# Reading the interface of a NadR minibinder

The starting design is a 66-residue, three-helix minibinder that lies across a strand, a loop and a helical patch of the transcription repressor NadR from Erysipelothrix.

Target sequence: MNGDQRRLEILQSLQLAESAISANQFARQFGVSRQVIVGDVALLRAQGHNINATGKGYIINHSNSLKLERIIAVNHPPEQTRNELELLVSLGVIIRDVTVEHPVYGEITGQLNIASVQDIDDFLNNDVTLLSSLTDGIHLHTILCDNDAHYNKVIEALDHANLRYSN

Starting design: SKFSILFFFLILFSSDASDEEYREAMKEFLEYLKKNNGENSPMYRVMKQFFDQIIERMEERRRRRQ

Structure prediction before any mutation:
Amino acid sequence: MNGDQRRLEILQSLQLAESAISANQFARQFGVSRQVIVGDVALLRAQGHNINATGKGYIINHSNSLKLERIIAVNHPPEQTRNELELLVSLGVIIRDVTVEHPVYGEITGQLNIASVQDIDDFLNNDVTLLSSLTDGIHLHTILCDNDAHYNKVIEALDHANLRYSN
Amino acid sequence: SKFSILFFFLILFSSDASDEEYREAMKEFLEYLKKNNGENSPMYRVMKQFFDQIIERMEERRRRRQ
């Protein structure tokens, strides 16, 4: 197996993985040194793949997936925050980030990577007020959809729920 | 306490706060989250990302005034 084929398989494994995969795991799988795997991941990152090293190994962010990235604008009071997030997750999208307007410093973006009800619970934990207060009123999300038809269903659902900001 | 952290949260999004008041509020808010949720919690990470952006823009504004 040449290095190009090995790097493709590393990328595919990370894209399909539900948890981190270590350099040692890949080294055993491909019969190469750990240092070769570290170099492979560095090359994949240089090619623009969003691979992060964690204490448990490598993970890939969905920005390197085949999913369609779309921006939605929503507007709702804080008490609707969980309903918004649950609606989006139930429609099968990944909520990558949130953007809010700071009155002095402008737009501020934070990474959420919410894809499940468990992710919602992890963020809201015992302090729903904090995230809800940050998103009071108009805020933006980048979402990951399968295609434009999927995106259109999301827009329709947000409209029916009176959550979408539209002029 | 919850009441103390709510005060710092309100400062964070006030249009009238000074840069020093924002810095103090951000510091106290992150310490609260670190104690209650941990540095690896999703909420701590997103709030740190927000605050790092605010600090960068504070420093950019200061440089432009010089």
């Amino acid at each position: 197996m040449n290095g190009d084929q090995r790097r493709l398989e590393i990328l595919q494994s990370l894209q399909l993985a539900e948890s981190a995969i270590s350099a040692n795991q890949f080294a055993r799988q491909f019969g190469v040194s750990r240092q070769v795997i570290v170099g492979d991941v560095a090359l994949l990152r240089a090619q623009g793949h969003n691979i992060n090293a964690t204490g448990k190994g490598y993970i890939i962010n969905h920005s390197n997936s085949l999913k369609l990235e779309r921006i939605i604008a929503v507007n709702h009071p804080p008490e609707q925050t969980r309903n918004e997030l649950e609606l989006l997750v139930s429609l099968g999208v990944i909520i990558r980030d949130v953007t809010v307007e700071h009155p002095v410093y402008g737009e501020i973006t934070g990474q959420l990577n919410i894809a499940s009800v468990q992710d919602i619970d992890d963020f809201l934990n015992n302090d729903v007020t904090l995230l809800s207060s940050l998103t009071d009123g108009i805020h933006l999300h980048t979402i990951l959809c399968d295609n434009d038809a999927h995106y259109n269903k999301v827009i329709e659902a947000l409209d029916h729920a009176n959550l979408r900001y539209s002029n | 306490s919850k009441f103390s952290i709510l005060f710092f949260f309100l400062i964070l999004f006030s249009s009238d706060a000074s840069d020093e008041e924002y810095r103090e509020a951000m510091k106290e808010f992150l310490e609260y989250l670190k104690k209650n949720n941990g540095e690896n919690s999703p909420m701590y990470r997103v709030m740190k990302q927000f605050f790092d952006q605010i600090i960068e823009r504070m420093e950019e504004r200061r440089r432009r005034r010089q």

Binder helix 3 runs along the target strand from Glu107 to Gln111 and reaches the loop carrying His102 and Tyr105. Helices 1 and 2 also meet that loop, along with the target's helical patch around Leu130 and Leu134. All structures here, and every gain, loss or tie, are computed rather than measured. Each mutant is made from, and compared with, the best design so far, called the incumbent.

## The helical patch and helix 3

The first mutant changes Phe9 to Val and Tyr32 to Lys. Phe9 rests on target Ser133 and Leu134, while Tyr32 only grazes target Asp127. The calculation is indifferent, and the incumbent stays. Val9 keeps both contacts and Lys32 has no steady partner, suggesting that neither ring is essential.

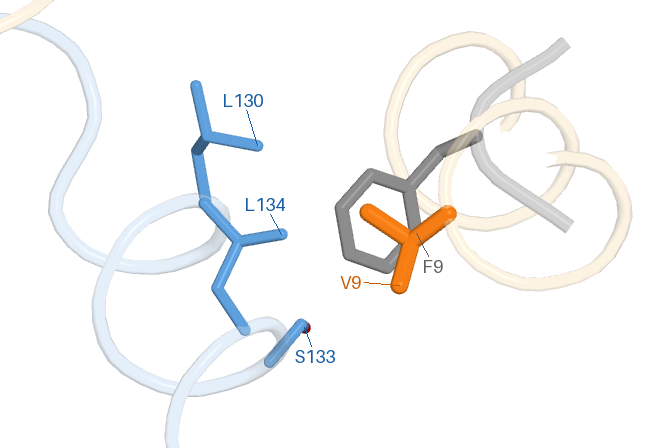
Phe9 to Val near target Leu130, Ser133 and Leu134, with the old binder laid onto the new pose, the old side chain gray, the new one orange and target residues blue. Only one of the repeated predictions is pictured each time, with dashes for its possible hydrogen bonds; the text follows the consensus of the predictions, so the two can differ.

Glu60 to Ala alters a helix 3 residue with no lasting target contact. The result is neutral. Alanine makes no contact either, and binder Arg61 loses its hydrogen bond to target Tyr105 at no apparent cost.

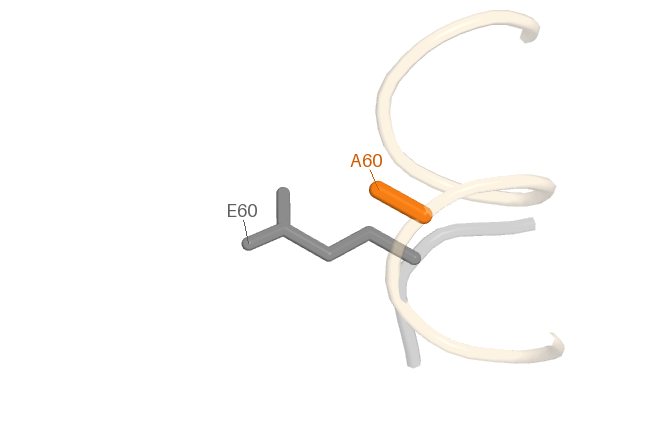
Glu60 to Ala, with no target residue close enough to draw.

## The target strand and its adjoining loop

Next come Gln49 to Asp and Arg57 to Glu. Gln49 lies against target Gln111 and hydrogen-bonds to its backbone; Arg57 leans on target Tyr105 and bonds to the backbone of Tyr105 and Glu107. The pair is strongly disfavored by the calculation. All those backbone bonds disappear, although Glu57 still touches Tyr105. Carboxylates cannot donate hydrogen bonds to backbone carbonyls, a likely explanation, but the cost cannot be divided between the edits.

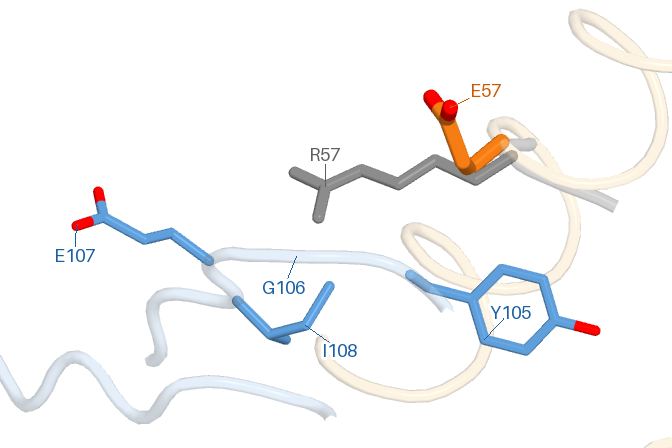
Arg57 to Glu beside target Tyr105, Gly106, Glu107 and Ile108.

Phe50 to Asn replaces a ring seated among target Val100, Ile108, Thr109, Gly110 and Leu134. The calculation heavily disfavors it. No reliable binding arrangement emerges, so new contacts cannot be read. A small polar amide is probably a poor occupant for this largely nonpolar site.

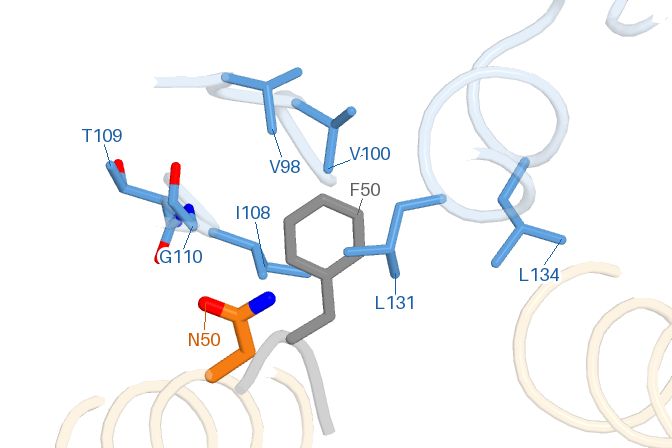
Phe50 to Asn among target residues including Val100, Ile108, Gly110 and Leu134.

In helix 2, Tyr22 to Met changes a residue lying against target His102, Val104 and Tyr105. This one ties with the incumbent. Methionine keeps His102 and Tyr105 but misses Val104, so partial coverage of the loop seems sufficient.

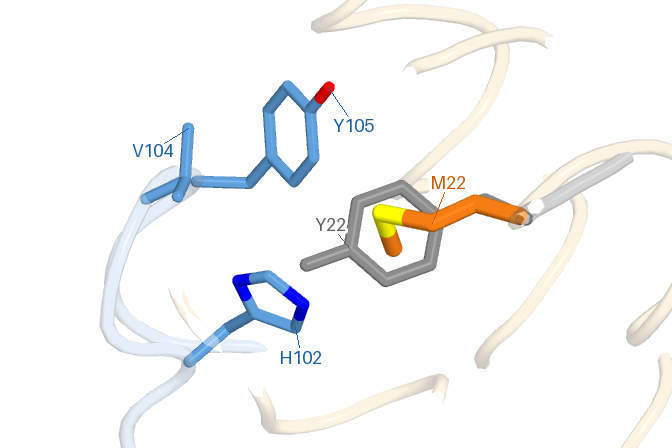
Tyr22 to Met beside target His102, Val104 and Tyr105.

Gln53 to Lys is paired with Ile54 to Val. Gln53 touches target Ile108 and hydrogen-bonds to the Thr109 backbone, while Ile54 fits against target His102, Tyr105 and Ile108. This mutant is disfavored by a wide margin, and its placement on the target is uncertain. Losing the amide's bond or shrinking the hydrophobic side chain could each matter, but neither is tested alone.

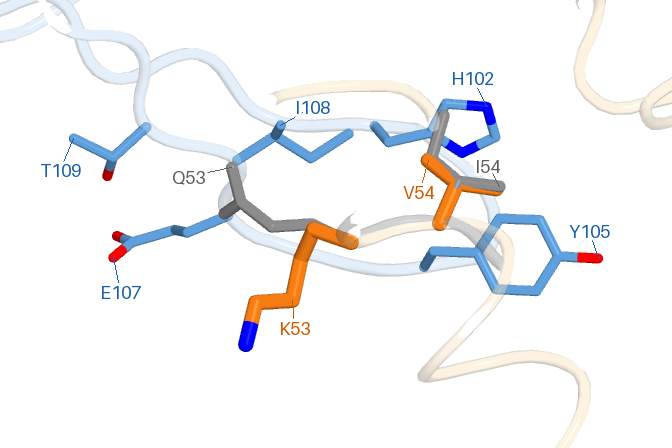
Ile54 to Val and Gln53 to Lys, laid onto the earlier design's pose, near target His102, Tyr105, Ile108 and Thr109.

Ser15 to Pro falls in the binder loop after helix 1, where serine just brushes target Pro103 and Val104. The calculation favors it, and it becomes the incumbent. Pro15 settles against Pro103, and binder Phe13 gains contact with target Ile108. Proline may help by stiffening the loop while offering a small nonpolar surface.

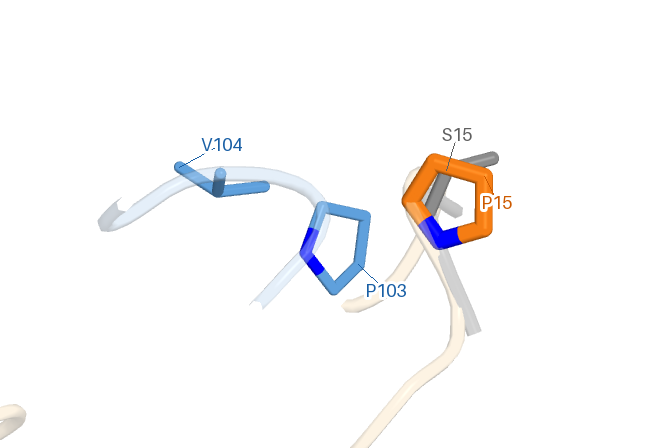
Ser15 to Pro next to target Pro103 and Val104.

## Around the ends of helix 3

Pro42 to Ala and Arg57 to His sit toward opposite ends of helix 3. Pro42 touches target Asp122 and Phe123, and Arg57 bonds to the target backbone at Tyr105 and Glu107. Together they are strongly disfavored. Ala42 keeps only Phe123, His57 holds Tyr105 but loses Glu107, and binder Pro15 slips off target Pro103. Histidine may be too short to span both backbone sites, though the proline edit could contribute.

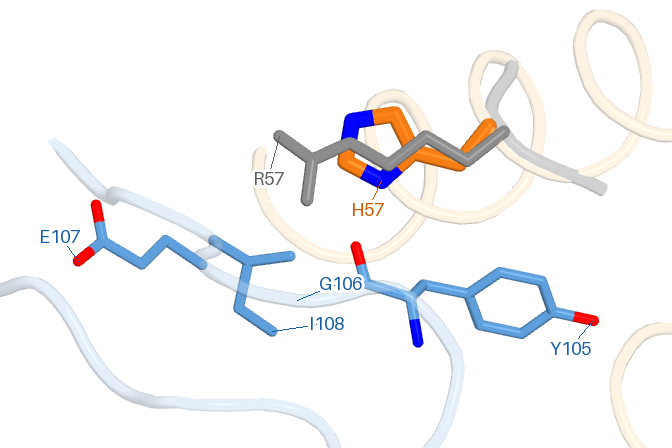
Arg57 to His beside target Tyr105, Gly106, Glu107 and Ile108.

Asn37 to Arg changes a helix 2 residue with no regular target partner. The calculation shows no preference, so Asn37 stays. Yet arginine forms a salt bridge with target Asp127, touches Asn125 and bonds to the Phe123 backbone. The added contacts do not explain the tie; perhaps ordering and desolvating a long charged side chain offsets them.

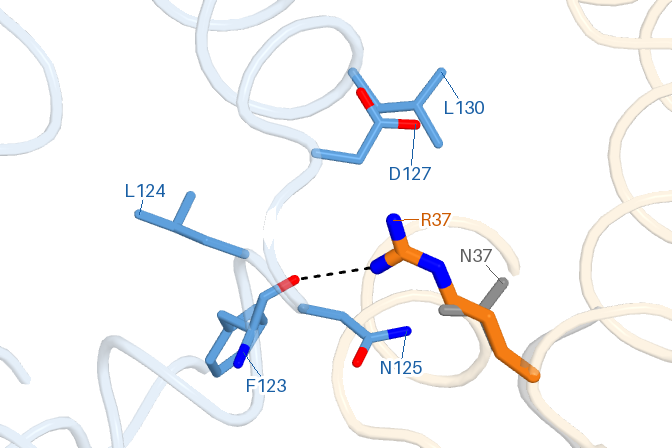
Asn37 to Arg near target Phe123, Asn125 and Asp127.

Another mutant combines Arg45 to Glu with Met58 to Ile. Arg45 has no stable contact in this incumbent, and Met58 rests on target Tyr105. The combination is disfavored by the calculation. Glu45 remains unengaged and Ile58 still meets Tyr105, so the contacts leave the loss unexplained.

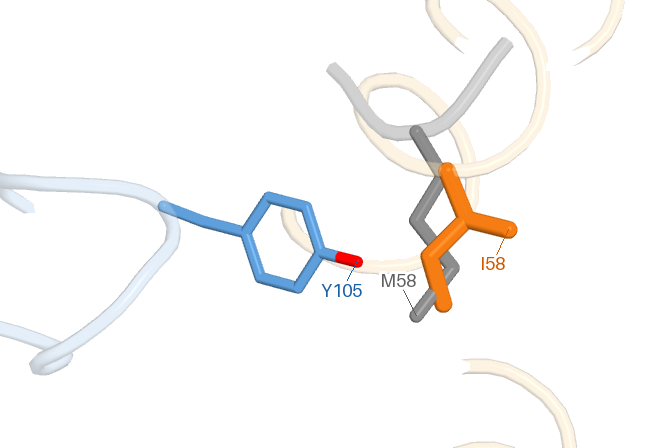
Met58 to Ile against target Tyr105.

## The hydrophobic center

Phe50 to Tyr adds a hydroxyl to the ring that contacts target Val100, Ile108 through Gly110, and Leu134. The calculation strongly disfavors the edit. Tyrosine keeps the same neighbors, but binder Phe13 loses target Ile108 and binder Ile54 loses target His102. Taken with the asparagine result, this suggests that the site accommodates polar groups poorly.

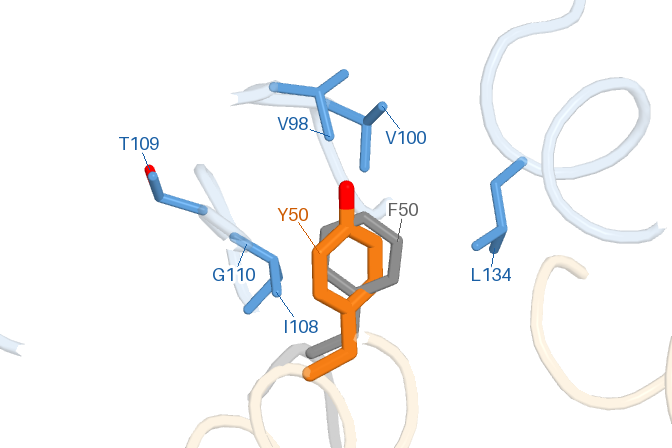
Phe50 to Tyr among target Val98, Val100, Ile108, Thr109, Gly110 and Leu134.

Val46 to Met and Phe50 to Met change that same ring and a residue one turn away, which now touches only target Phe123. The pair is favored, and both edits are carried forward. Met46 reaches target Gly110, Leu131 and Leu134 as well as Phe123, while Met50 keeps the ring's partners and adds Val98. Binder Lys2 also gains a salt bridge with target Asp127. Flexible nonpolar chains plausibly fill the space better, although neither edit can be credited alone.

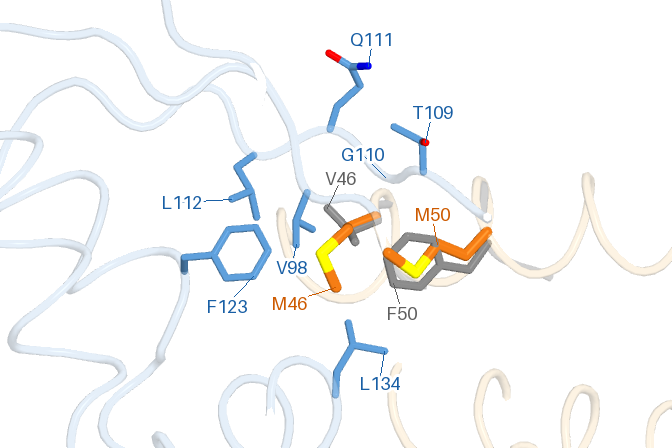
Phe50 to Met and Val46 to Met near target Val98, Gly110, Phe123 and Leu134.

Leu12 to Phe comes with Met47 to Phe. Leu12 hydrogen-bonds through its backbone to target His102, and Met47 now only skims target Leu134. Favored by the calculation, this mutant takes over as incumbent. Phe12 retains the bond and lays its ring against His102 and Ile108, while Phe47 covers target Leu130 and Leu134. Binder Leu33 also reaches Leu130, although the Lys2 salt bridge goes. Broader nonpolar burial by the pair is the likely benefit.

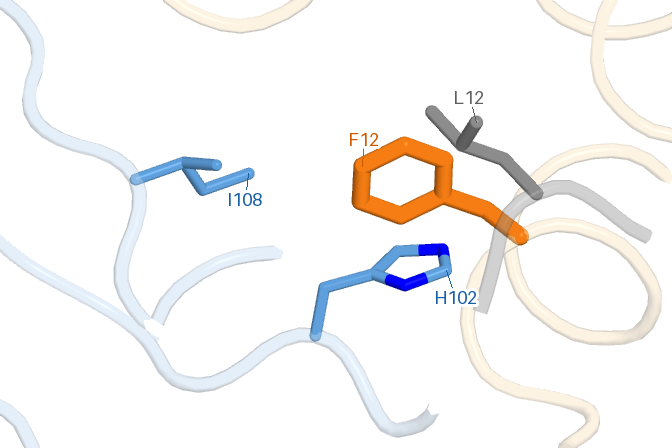
Leu12 to Phe beside target His102 and Ile108.

## From the Tyr105 loop across to Leu134

Leu33 to Gln and Arg57 to Trp alter that contact with target Leu130 and the residue bonded to the target backbone at Tyr105 and Glu107. The calculation disfavors the pair. Gln33 scarcely reaches Leu130, and Trp57 lies on Tyr105 without either backbone bond. Ring packing probably cannot replace arginine's bonds, though the weakened Leu130 contact may also count.

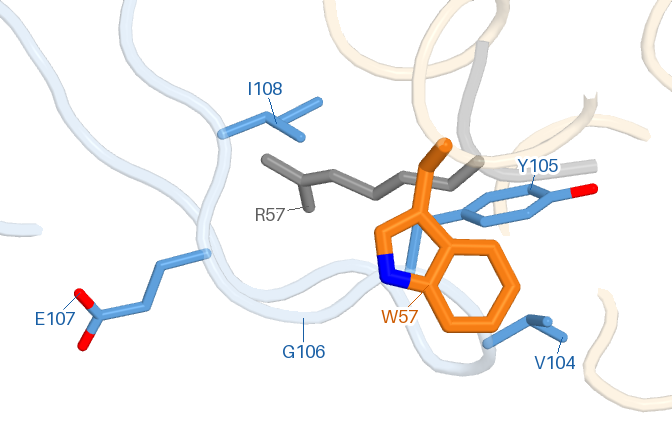
Arg57 to Trp beside target Val104 through Ile108.

Tyr22 to Gln accompanies Met50 to Leu. Tyr22 covers target His102, Val104 and Tyr105, while Met50 touches target Val98, Ile108 through Gly110, and Leu134. The outcome is essentially level, and the incumbent stays. Gln22 makes only glancing contact with the loop, and Leu50 keeps everything except Val98. This fits a tolerant position 22 and a position 50 that accepts several nonpolar shapes.

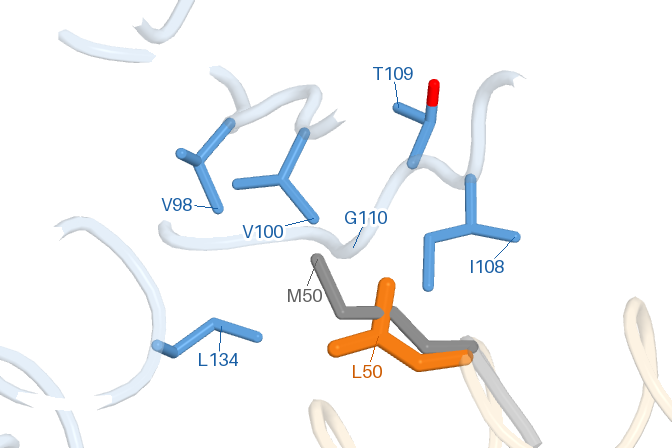
Met50 to Leu among target Val98, Val100, Ile108, Thr109, Gly110 and Leu134.

Phe13 to Tyr modifies a ring resting on target Leu134. It is neither favored nor disfavored, and is not kept. Tyr13 adds a hydrogen bond to the Leu134 backbone, while binder Phe12 loses target Ile108 and binder Met50 loses target Val98. These effects may cancel.

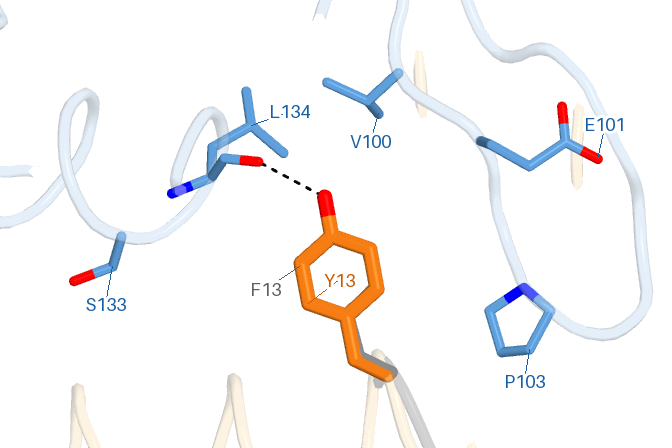
Phe13 to Tyr near target Val100, Glu101, Pro103, Ser133 and Leu134.

Phe12 to Asn is combined with Ile54 to Leu. Both old residues touch target His102 and Ile108, with Phe12 also bonded to His102 and Ile54 also meeting Tyr105. The mutant is sharply disfavored by the calculation. Leu54 keeps its partners, but Asn12 disengages, and binder Ile5 and Phe9 lose target Leu130 and Ser133, respectively. A loosened helix 1 is a reasonable inference, though leucine's different shape cannot be ruled out.

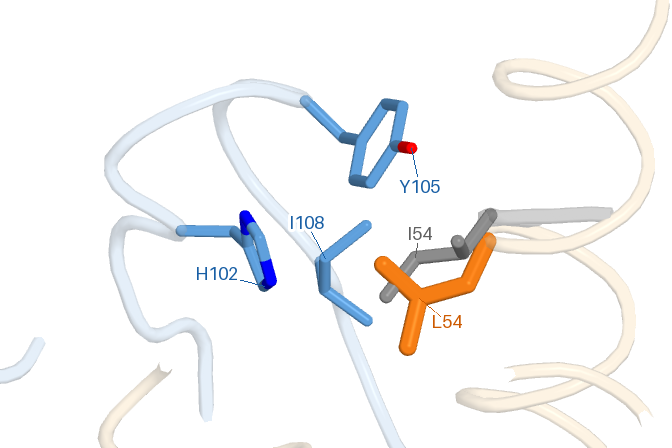
Ile54 to Leu against target His102, Tyr105 and Ile108.

## The whole interface

The best design carries Ser15 to Pro, Val46 to Met, Phe50 to Met, Leu12 to Phe and Met47 to Phe. The calculation strongly favors it over the start, and its interface is predicted with confidence.

Final design: SKFSILFFFLIFFSPDASDEEYREAMKEFLEYLKKNNGENSPMYRMFKQMFDQIIERMEERRRRRQ

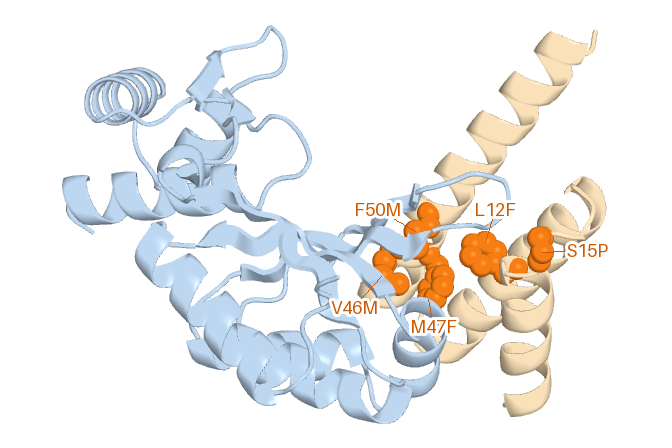
The final complex, with the target pale blue, the binder pale orange and side chains that differ from the start as orange spheres.

The predictions favor a nonpolar center between the target's strand and its Phe123, Leu130 and Leu134 patch, supplied by methionines at binder positions 46 and 50 and phenylalanine at 47. Toward the target's His102 loop, they favor phenylalanine at 12 and proline at 15. Of these five edits, only the proline is tested alone.

Around that center, the favored designs keep binder Gln49, Gln53 and Arg57 hydrogen-bonded to the target backbone, with hydrophobic Ile54 and Met58 against target Tyr105. Every mutant replacing Arg57 is disfavored, although each carries a second edit. Binder positions 9, 22, 32 and 60 appear more forgiving.

The predictions argue against polar side chains at 50, probably against a small polar one at 12, and against giving up the backbone bonds along helix 3. Extra polar contacts from positions 13 and 37 bring no clear predicted gain in binding.